Engineer: The target is an antirestriction protein from Neisseria, possibly a single domain of it. Its sequence is: MTNPITQTITMTVVPNSKRPAFLPEKTGAAYLAFETALYGIADNLSRDYDGGYWEFCELSNGGFYCRRDTEDDFDCVSSNGFECRMSADAFGITATLFALNCAMDGQSGATLEKLVDGYYRLRDYAAEHEEATQIFRMID

The starting design is a helical minibinder of 73 residues: SLEPYYKELEAIKALDDKAELYDELQTTLDDIIAKEDEVKENVEDPELYEELMEEIDELFEIAYEIIHKIFPH

Predicted complex (target, then binder):
Amino acid sequence: MTNPITQTITMTVVPNSKRPAFLPEKTGAAYLAFETALYGIADNLSRDYDGGYWEFCELSNGGFYCRRDTEDDFDCVSSNGFECRMSADAFGITATLFALNCAMDGQSGATLEKLVDGYYRLRDYAAEHEEATQIFRMID
Amino acid sequence: SLEPYYKELEAIKALDDKAELYDELQTTLDDIIAKEDEVKENVEDPELYEELMEEIDELFEIAYEIIHKIFPH
Repeated sequence: MTNPITQTITMTVVPNSKRPAFLPEKTGAAYLAFETALYGIADNLSRDYDGGYWEFCELSNGGFYCRRDTEDDFDCVSSNGFECRMSADAFGITATLFALNCAMDGQSGATLEKLVDGYYRLRDYAAEHEEATQIFRMID
Repeated sequence: SLEPYYKELEAIKALDDKAELYDELQTTLDDIIAKEDEVKENVEDPELYEELMEEIDELFEIAYEIIHKIFPH
């Protein structure tokens, strides 16, 4: 018996050979602003964040996010006061949503469209995530 | 004909001031991204296309190294 399967958004880790061009492709002229925001936001969200290697994650709907390459969980505090403990994956999704929103500031045209598209495509993935409640309460 | 971008990135890499690095890198990245778009729209020869995109990927690799000078993580 075959269960009907709702099409879901899948994730693929970007291989090392494709990393240098990945973020410029996804963020356009906002690439530097996005990277700046990502690292600053990660620092502000969790005292457990102390740098380290970030994986780039491509979504089947054209969205993306970045996440720490670790099995460790992160104790997080949002600017809205919400506190939770998240996996590295959920922490990465959360930080990326904040960074995309931050990078939109001062942008227009095609760059703004890329950032807005990326933001909502990642939100769609986050809505299906096991830690969706924590993610959406963090970014509220 | 991507040599000017390599020269620009090497000049930026030599800067000591983080604000200057950031501003110069942003300007050069804008130009590289515009060139990448031009290649994607206009270059039909698959071998030339692949060669140009490999060079553009290398330019982004250099830019990535400069970003790590600004944010040492």

Where does it sit on the target?

Analyst: On a mostly helical patch, from target Arg19 to Tyr39. The binder's second and third helices gather around target Leu32, and its tail reaches target Thr36 and Tyr39. All structures and outcomes here are computed predictions, untested by experiment. Mutations are always in the binder, and each variant is compared with the reference, the best design so far.

Engineer: Would Leu25→Ala with Phe71→Trp compromise the binder's hold?

Analyst: Yes, the predicted hold is far weaker. In the reference, Leu25 in the second helix rests against target Leu32, and Phe71 in the tail lies on target Thr36 and Tyr39. The variant has no reliable placement. Alanine may remove useful nonpolar surface, or tryptophan may be too bulky.

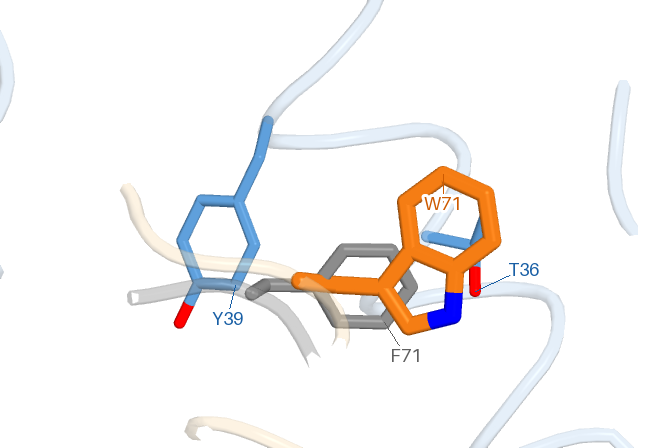
Phe71→Trp on the reference pose near target Thr36 and Tyr39, with the old side chain gray, the new one orange and target residues blue. In every panel, a dashed line is a polar contact in that particular model; only those that persist from model to model count as bonds in the text.

Engineer: Does Lys40→Pro reduce affinity?

Analyst: Yes, predicted affinity drops sharply. Lys40, in the second helix, forms a salt bridge with target Glu25, and the variant finds no convincing position. Proline has no positive charge and lacks the backbone amide hydrogen a helix uses, so both the bridge and the helix may suffer.

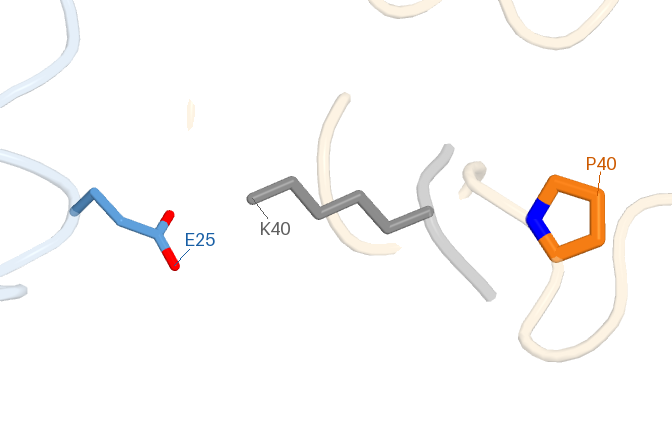
Lys40→Pro laid onto the reference pose beside target Glu25.

Engineer: Is binding preserved with Ile33→Val and Asp57→Pro?

Analyst: No, predicted binding is greatly reduced, and the docking becomes uncertain. Ile33 normally covers target Gly28, while Asp57 only grazes target Pro20 and Ala21. Proline could distort the third helix, though valine's shorter reach may also matter.

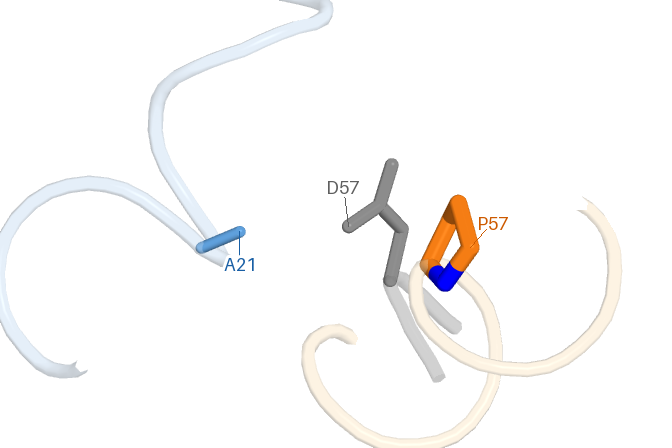
Asp57→Pro laid onto the reference pose near target Ala21.

Engineer: What is the expected outcome of Tyr22→Arg with Asp30→Glu?

Analyst: Likely comparable to the reference, so neither is kept. In the second helix, position 22 trades tyrosine's packing against target Leu32 for a hydrogen bond from arginine to target Thr36, perhaps an even exchange. Position 30 just brushes target Ala29 with either acid.

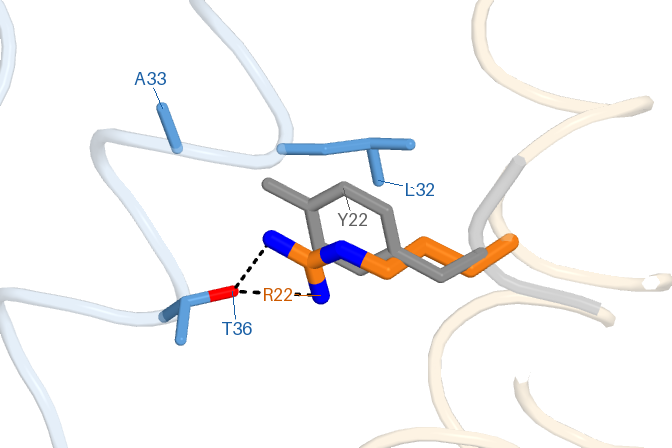
Tyr22→Arg with target Leu32, Ala33 and Thr36.

Engineer: Better, worse or a tie for Tyr22→Phe with His68→Lys?

Analyst: Far worse in the prediction, with no dependable bound arrangement. Tyr22 lies against target Leu32, and phenylalanine keeps the ring while dropping the hydroxyl. His68, in the third helix, has no stable target contact. The contacts don't explain so large a loss.

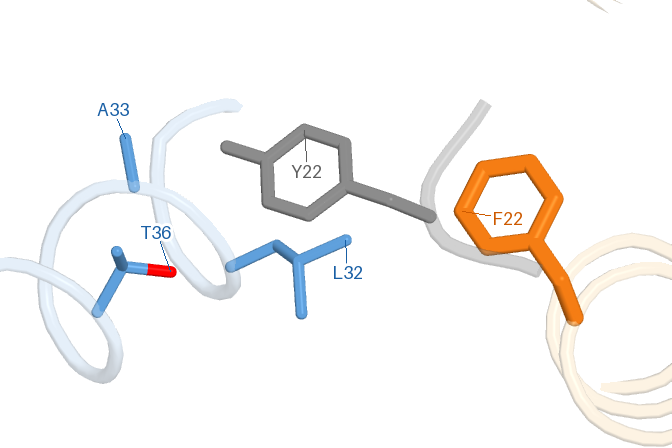
Tyr22→Phe overlaid on the reference pose near target Leu32, Ala33 and Thr36.

Engineer: Would Leu29→Ile with Phe71→Tyr loosen the hold?

Analyst: Yes, the modelled hold weakens greatly, and the binder cannot be placed reliably. Leu29 meets target Tyr31 in the reference, and Phe71 meets target Thr36 and Tyr39. Isoleucine branches closer to the backbone, and tyrosine adds a hydroxyl that is costly to bury. Either could spoil the fit.

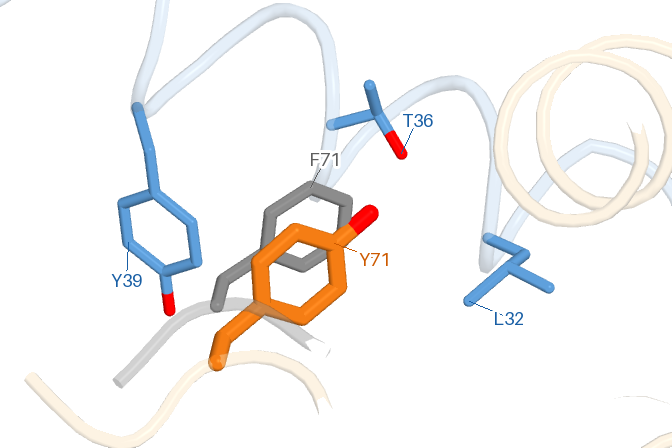
Phe71→Tyr overlaid on the reference pose near target Leu32, Thr36 and Tyr39.

Engineer: Do Glu10→Leu and His68→Lys lower affinity?

Analyst: Yes, computed affinity falls steeply, with no clear docking. Neither Glu10, in the first helix, nor His68 steadily touches the target. Lys68 now appears in two large losses, which makes it suspect, but it is not tested alone.

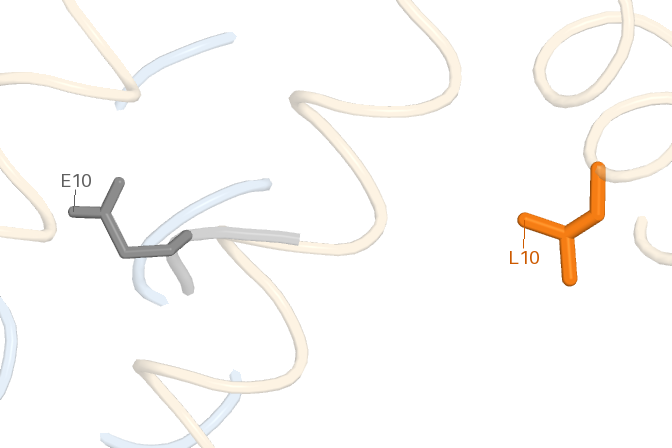
Glu10→Leu on the reference pose, with no target residue close enough to draw.

Engineer: Does Ala34→Pro preserve binding?

Analyst: Predicted binding is preserved and greatly improved, making this the new reference. Position 34, in the second helix, has no steady target contact before or after. Elsewhere, Leu29 loses its packing with target Tyr31, and Phe60 with target Pro20. Those losses don't explain the gain. Proline may bend the helix into a shape that seats better, but that is an inference.

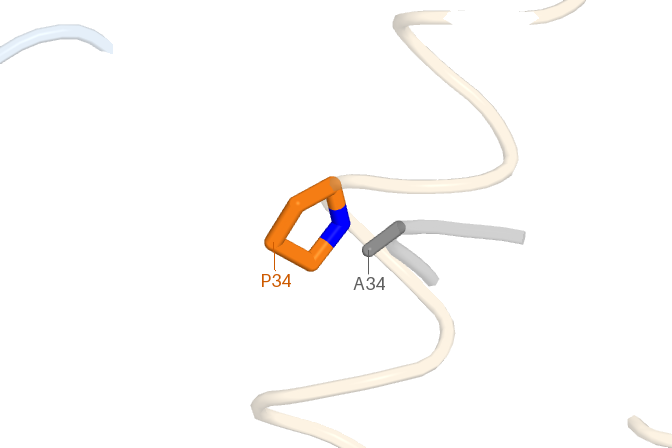
Ala34→Pro, with no target residue close enough to draw.

Engineer: What should we expect from Ala19→Pro with Pro34→Ala?

Analyst: Binding is expected to be severely impaired, and the placement is unreliable. Neither of these second-helix positions steadily contacts the target in the reference. Undoing the helpful Pro34 is a plausible cause, though the proline at 19 may do its own harm.

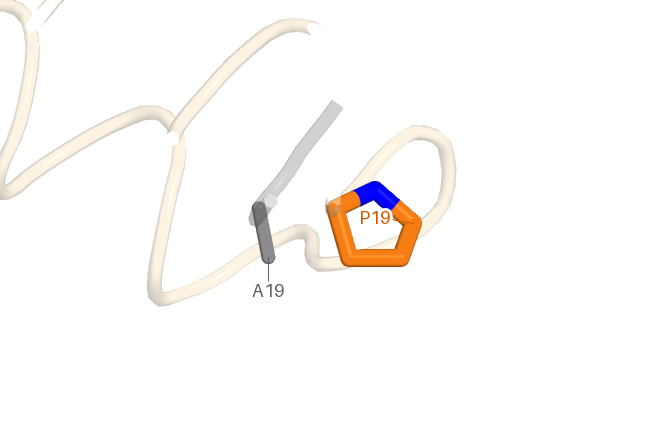
Ala19→Pro on the reference pose, with no target residue within drawing range.

Engineer: How would you tag Glu36→Gln: better, worse or tie?

Analyst: Worse, by prediction. Glu36, in the second helix, sits near the like charge of target Glu25. Glutamine removes that pairing but only skims target Ala21 and Glu25. Meanwhile Leu29 regains target Tyr31 and Phe60 regains target Pro20, the contacts lost when Pro34 arrives. The binder may be slipping back toward its earlier seating.

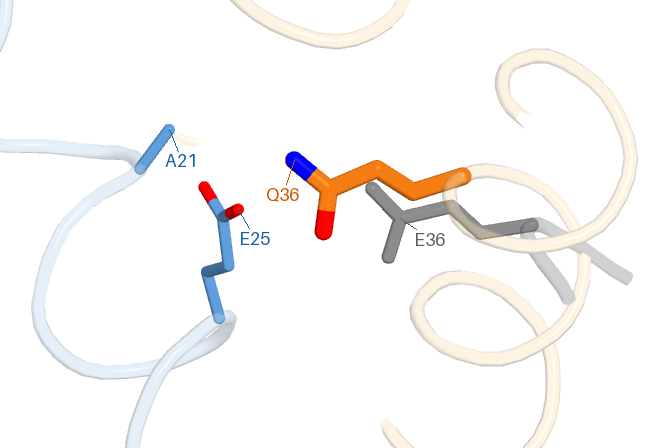
Glu36→Gln with target Ala21 and Glu25.

Engineer: Is Asp57→Leu likely to compromise the hold?

Analyst: Yes, the predicted loss is large, leaving no trustworthy pose. Asp57 makes only glancing contact with target Ala21, so direct packing explains little. Both variants that replace it fare badly, which may reflect a need for a small polar or acidic residue on this part of the third helix.

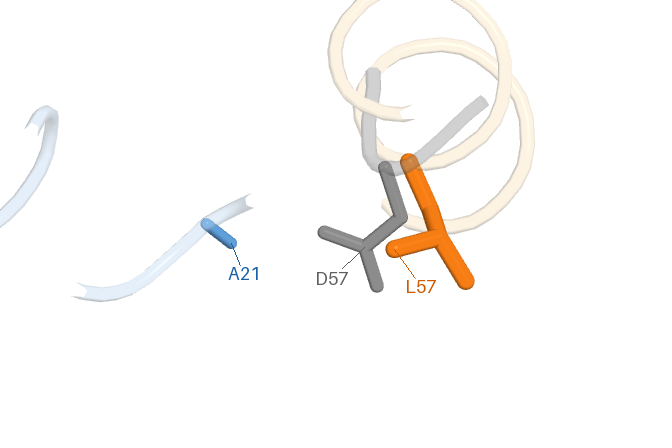
Asp57→Leu laid onto the reference pose near target Ala21.

Engineer: Does Glu50→Lys with Ile67→Val reduce affinity?

Analyst: Yes, modelled affinity is far lower, and the binder's position is unresolved. Both sit in the third helix, where Ile67 presses against target Tyr31 and Leu32 and Glu50 has no steady partner on the target. Either the trimmed side chain or the charge reversal could be responsible.

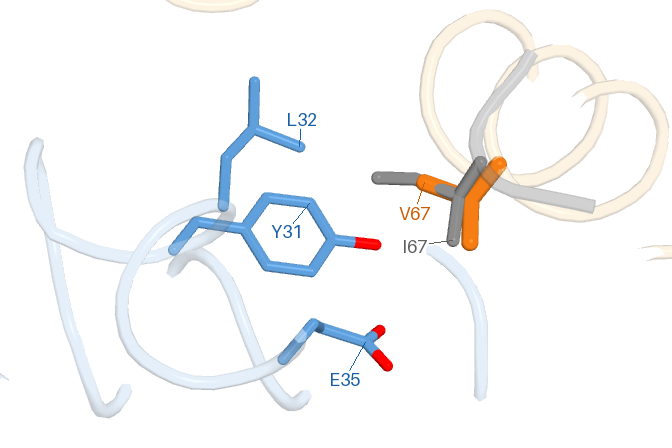
Ile67→Val overlaid on the reference pose near target Tyr31, Leu32 and Glu35.

Engineer: Is binding maintained with Glu8→Gln and Ile67→Ala?

Analyst: Maintained and improved in the prediction, so both join the reference. Position 8, in the first helix, still has no steady target contact. Ala67 gives up isoleucine's packing against target Tyr31 and Leu32, only brushing target Tyr31 and Glu35. However, Tyr22 gains a hydrogen bond to the backbone of target Ala33, Leu29 meets target Tyr31, and Glu36 rests against target Glu25. Alanine may let the second helix settle closer, although the valine variant warns against assuming that smaller is always better.

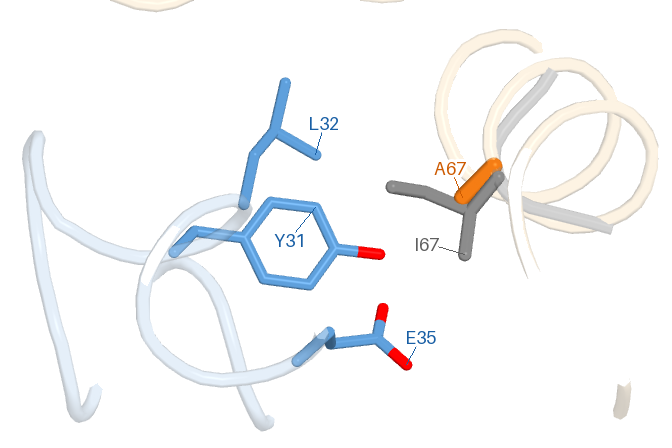
Ile67→Ala with target Tyr31, Leu32 and Glu35.

Engineer: Give the expected outcome of Ala63→Ile with His68→Ser.

Analyst: Likely improved, and this becomes the reference. In the third helix, Ile63 just reaches target Tyr31, where alanine has no steady contact. Position 68 has none with either residue. Ala67 now nestles against target Tyr31 and Leu29 shifts from that ring to target Leu32, while Glu36 and Phe60 lose their packing with target Glu25 and Pro20, respectively. A better nonpolar fit around the ring is plausible, but neither mutation can take sole credit.

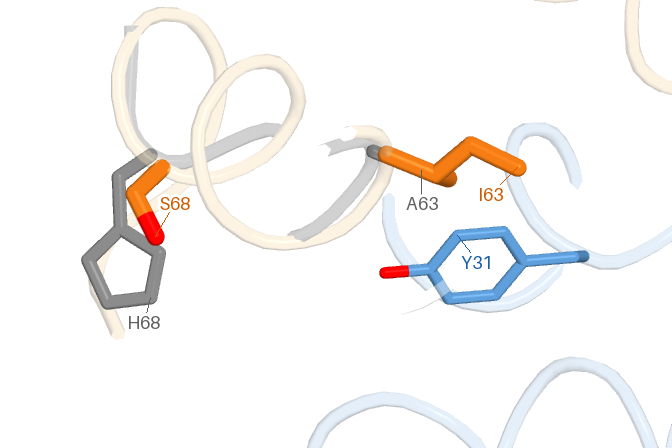
Ala63→Ile and His68→Ser, shown with target Tyr31.

Engineer: Is Ile33→Pro with Pro72→Ala better, worse or a tie?

Analyst: Much worse as computed, with no credible docking. In the reference, Ile33 covers target Gly28 and Pro72, in the tail, leans on target Tyr39. Consecutive prolines at 33 and 34 may be more than the helix tolerates, though the tail mutation could contribute.

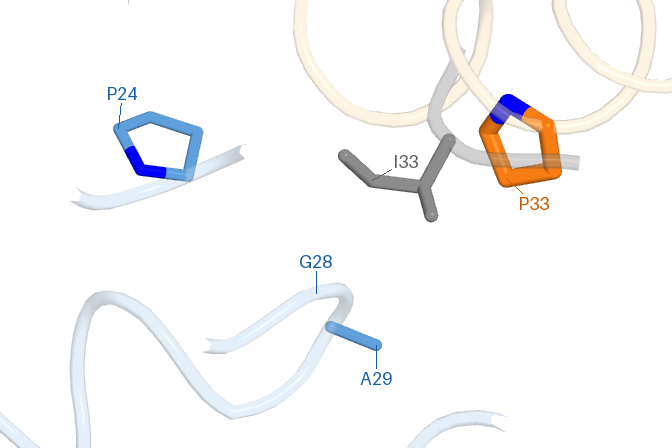
Ile33→Pro on the reference pose near target Pro24, Gly28 and Ala29.

Engineer: Would Glu36→Asn with Glu50→Lys weaken the hold?

Analyst: Unlikely; the predicted hold stays about the same, and the reference stands. Asn36 replaces the like-charge pairing with a hydrogen bond to target Glu25. Ile33 adds packing with target Pro24, and Lys40 with target Glu25. As with glutamine, removing the charge brings no evident gain. Position 50 still has no steady contact, and lysine's tolerance here points tentatively to Val67 in the earlier loss.

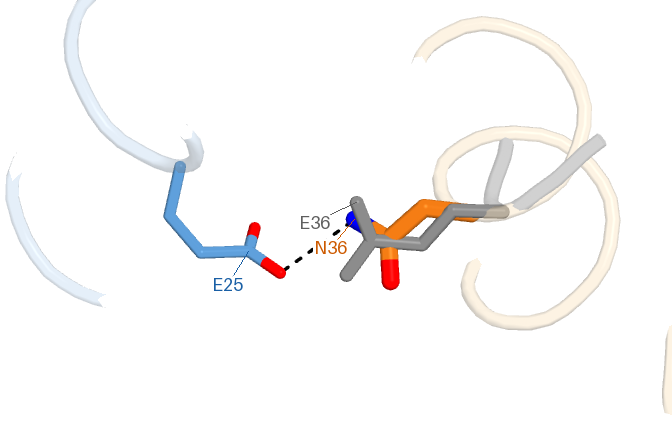
Glu36→Asn beside target Glu25.

Engineer: Does Ala67→Ile lower affinity?

Analyst: Yes, predicted affinity decreases. Isoleucine touches target Leu32 as well as Tyr31, and Leu29 regains target Tyr31, but Phe71 loses its contact with target Leu32. This reversal isolates position 67 and favors alanine in this background. The larger side chain may compete with Phe71 for the same surface.

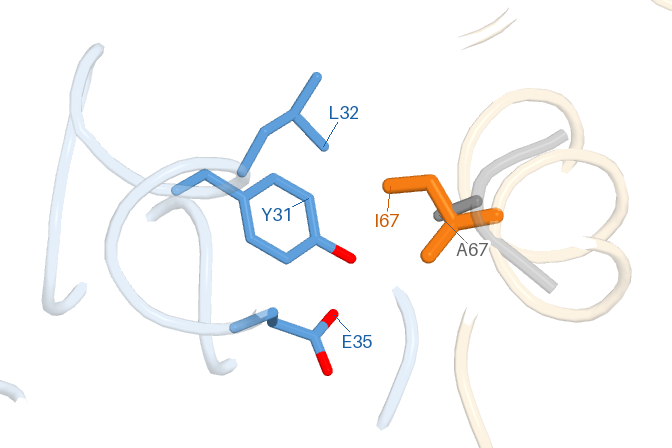
Ala67→Ile with target Tyr31, Leu32 and Glu35.

Engineer: Is binding preserved in the Pro72→Leu variant?

Analyst: Yes, predicted binding is essentially unchanged, so the reference keeps proline. Leucine loses proline's contact with target Tyr39 and finds no steady replacement. Ile63 settles against target Tyr31, while Tyr64 and His73 lose packing with target Arg19 and Glu35, respectively. The Pro72 contact appears dispensable.

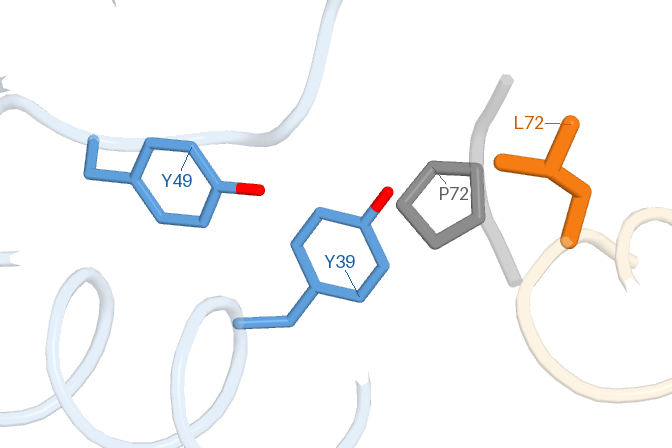
Pro72→Leu with target Tyr39 and Tyr49.

Engineer: What is expected for Tyr22→Leu with Lys40→Tyr?

Analyst: Binding is expected to be impaired. Leu22 still lies against target Leu32 but cannot make tyrosine's hydrogen bond to the backbone of target Ala33. Tyr40 gives up the salt bridge to target Glu25 and has no steady contact. Pro72 gains target Trp54, but Ala67 loses target Tyr31 and Phe71 loses target Leu32. Either missing polar link could account for the decline.

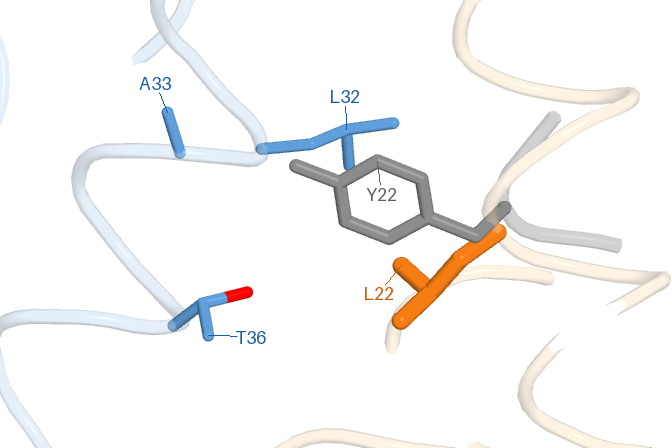
Tyr22→Leu with target Leu32, Ala33 and Thr36.

Engineer: Which design comes out best overall?

Analyst: The one carrying Glu8→Gln, Ala34→Pro, Ala63→Ile, Ile67→Ala and His68→Ser. It is predicted to bind far better than the start, with a confidently modelled interface: SLEPYYKQLEAIKALDDKAELYDELQTTLDDIIPKEDEVKENVEDPELYEELMEEIDELFEIIYEIASKIFPH

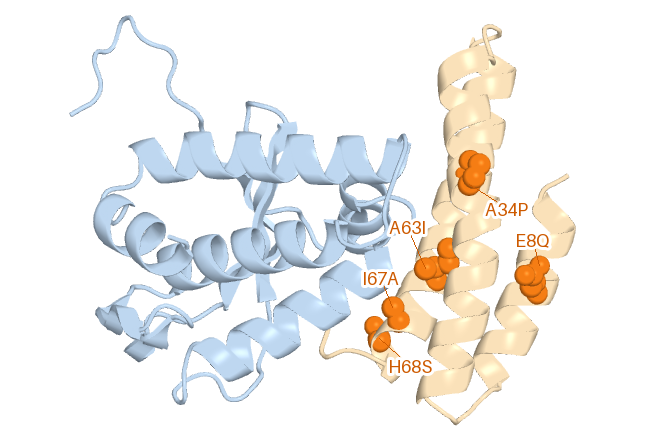
The whole final complex, with the target pale blue, the binder pale orange and side chains that differ from the start as orange spheres.

Engineer: What does this target want from a binder?

Analyst: The predictions favor nonpolar side chains around target Leu32, supplied by Tyr22, Leu25, Leu29 and Phe71, with Phe71 also spanning target Glu35, Thr36 and Tyr39. Ile33 covers target Gly28, Phe60 covers target Ala21 and Pro24, and Glu61 and Tyr64 lie against target Pro20.

Polar links frame that surface. Tyr22 and Gln26 hydrogen-bond to the target backbone at Ala33 and Ala29, Tyr64 to target Arg19, and His73 to target Glu35, while the positive Lys40 pairs with target Glu25. Several of these positions are never varied, so their roles rest on modelled contacts alone.

Single mutations support proline at 34, alanine over isoleucine at 67, aspartate over leucine at 57 and glutamate over glutamine at 36. Ile63 and Ser68 are supported as a pair. The predictions disfavor proline at 40 and, less certainly because the mutations come paired, proline at 19, 33 or 57, valine at 67, lysine at 68 and larger aromatics at 71. They seem to reward how the helices sit as a whole, so an added contact or a removed like charge is not enough by itself.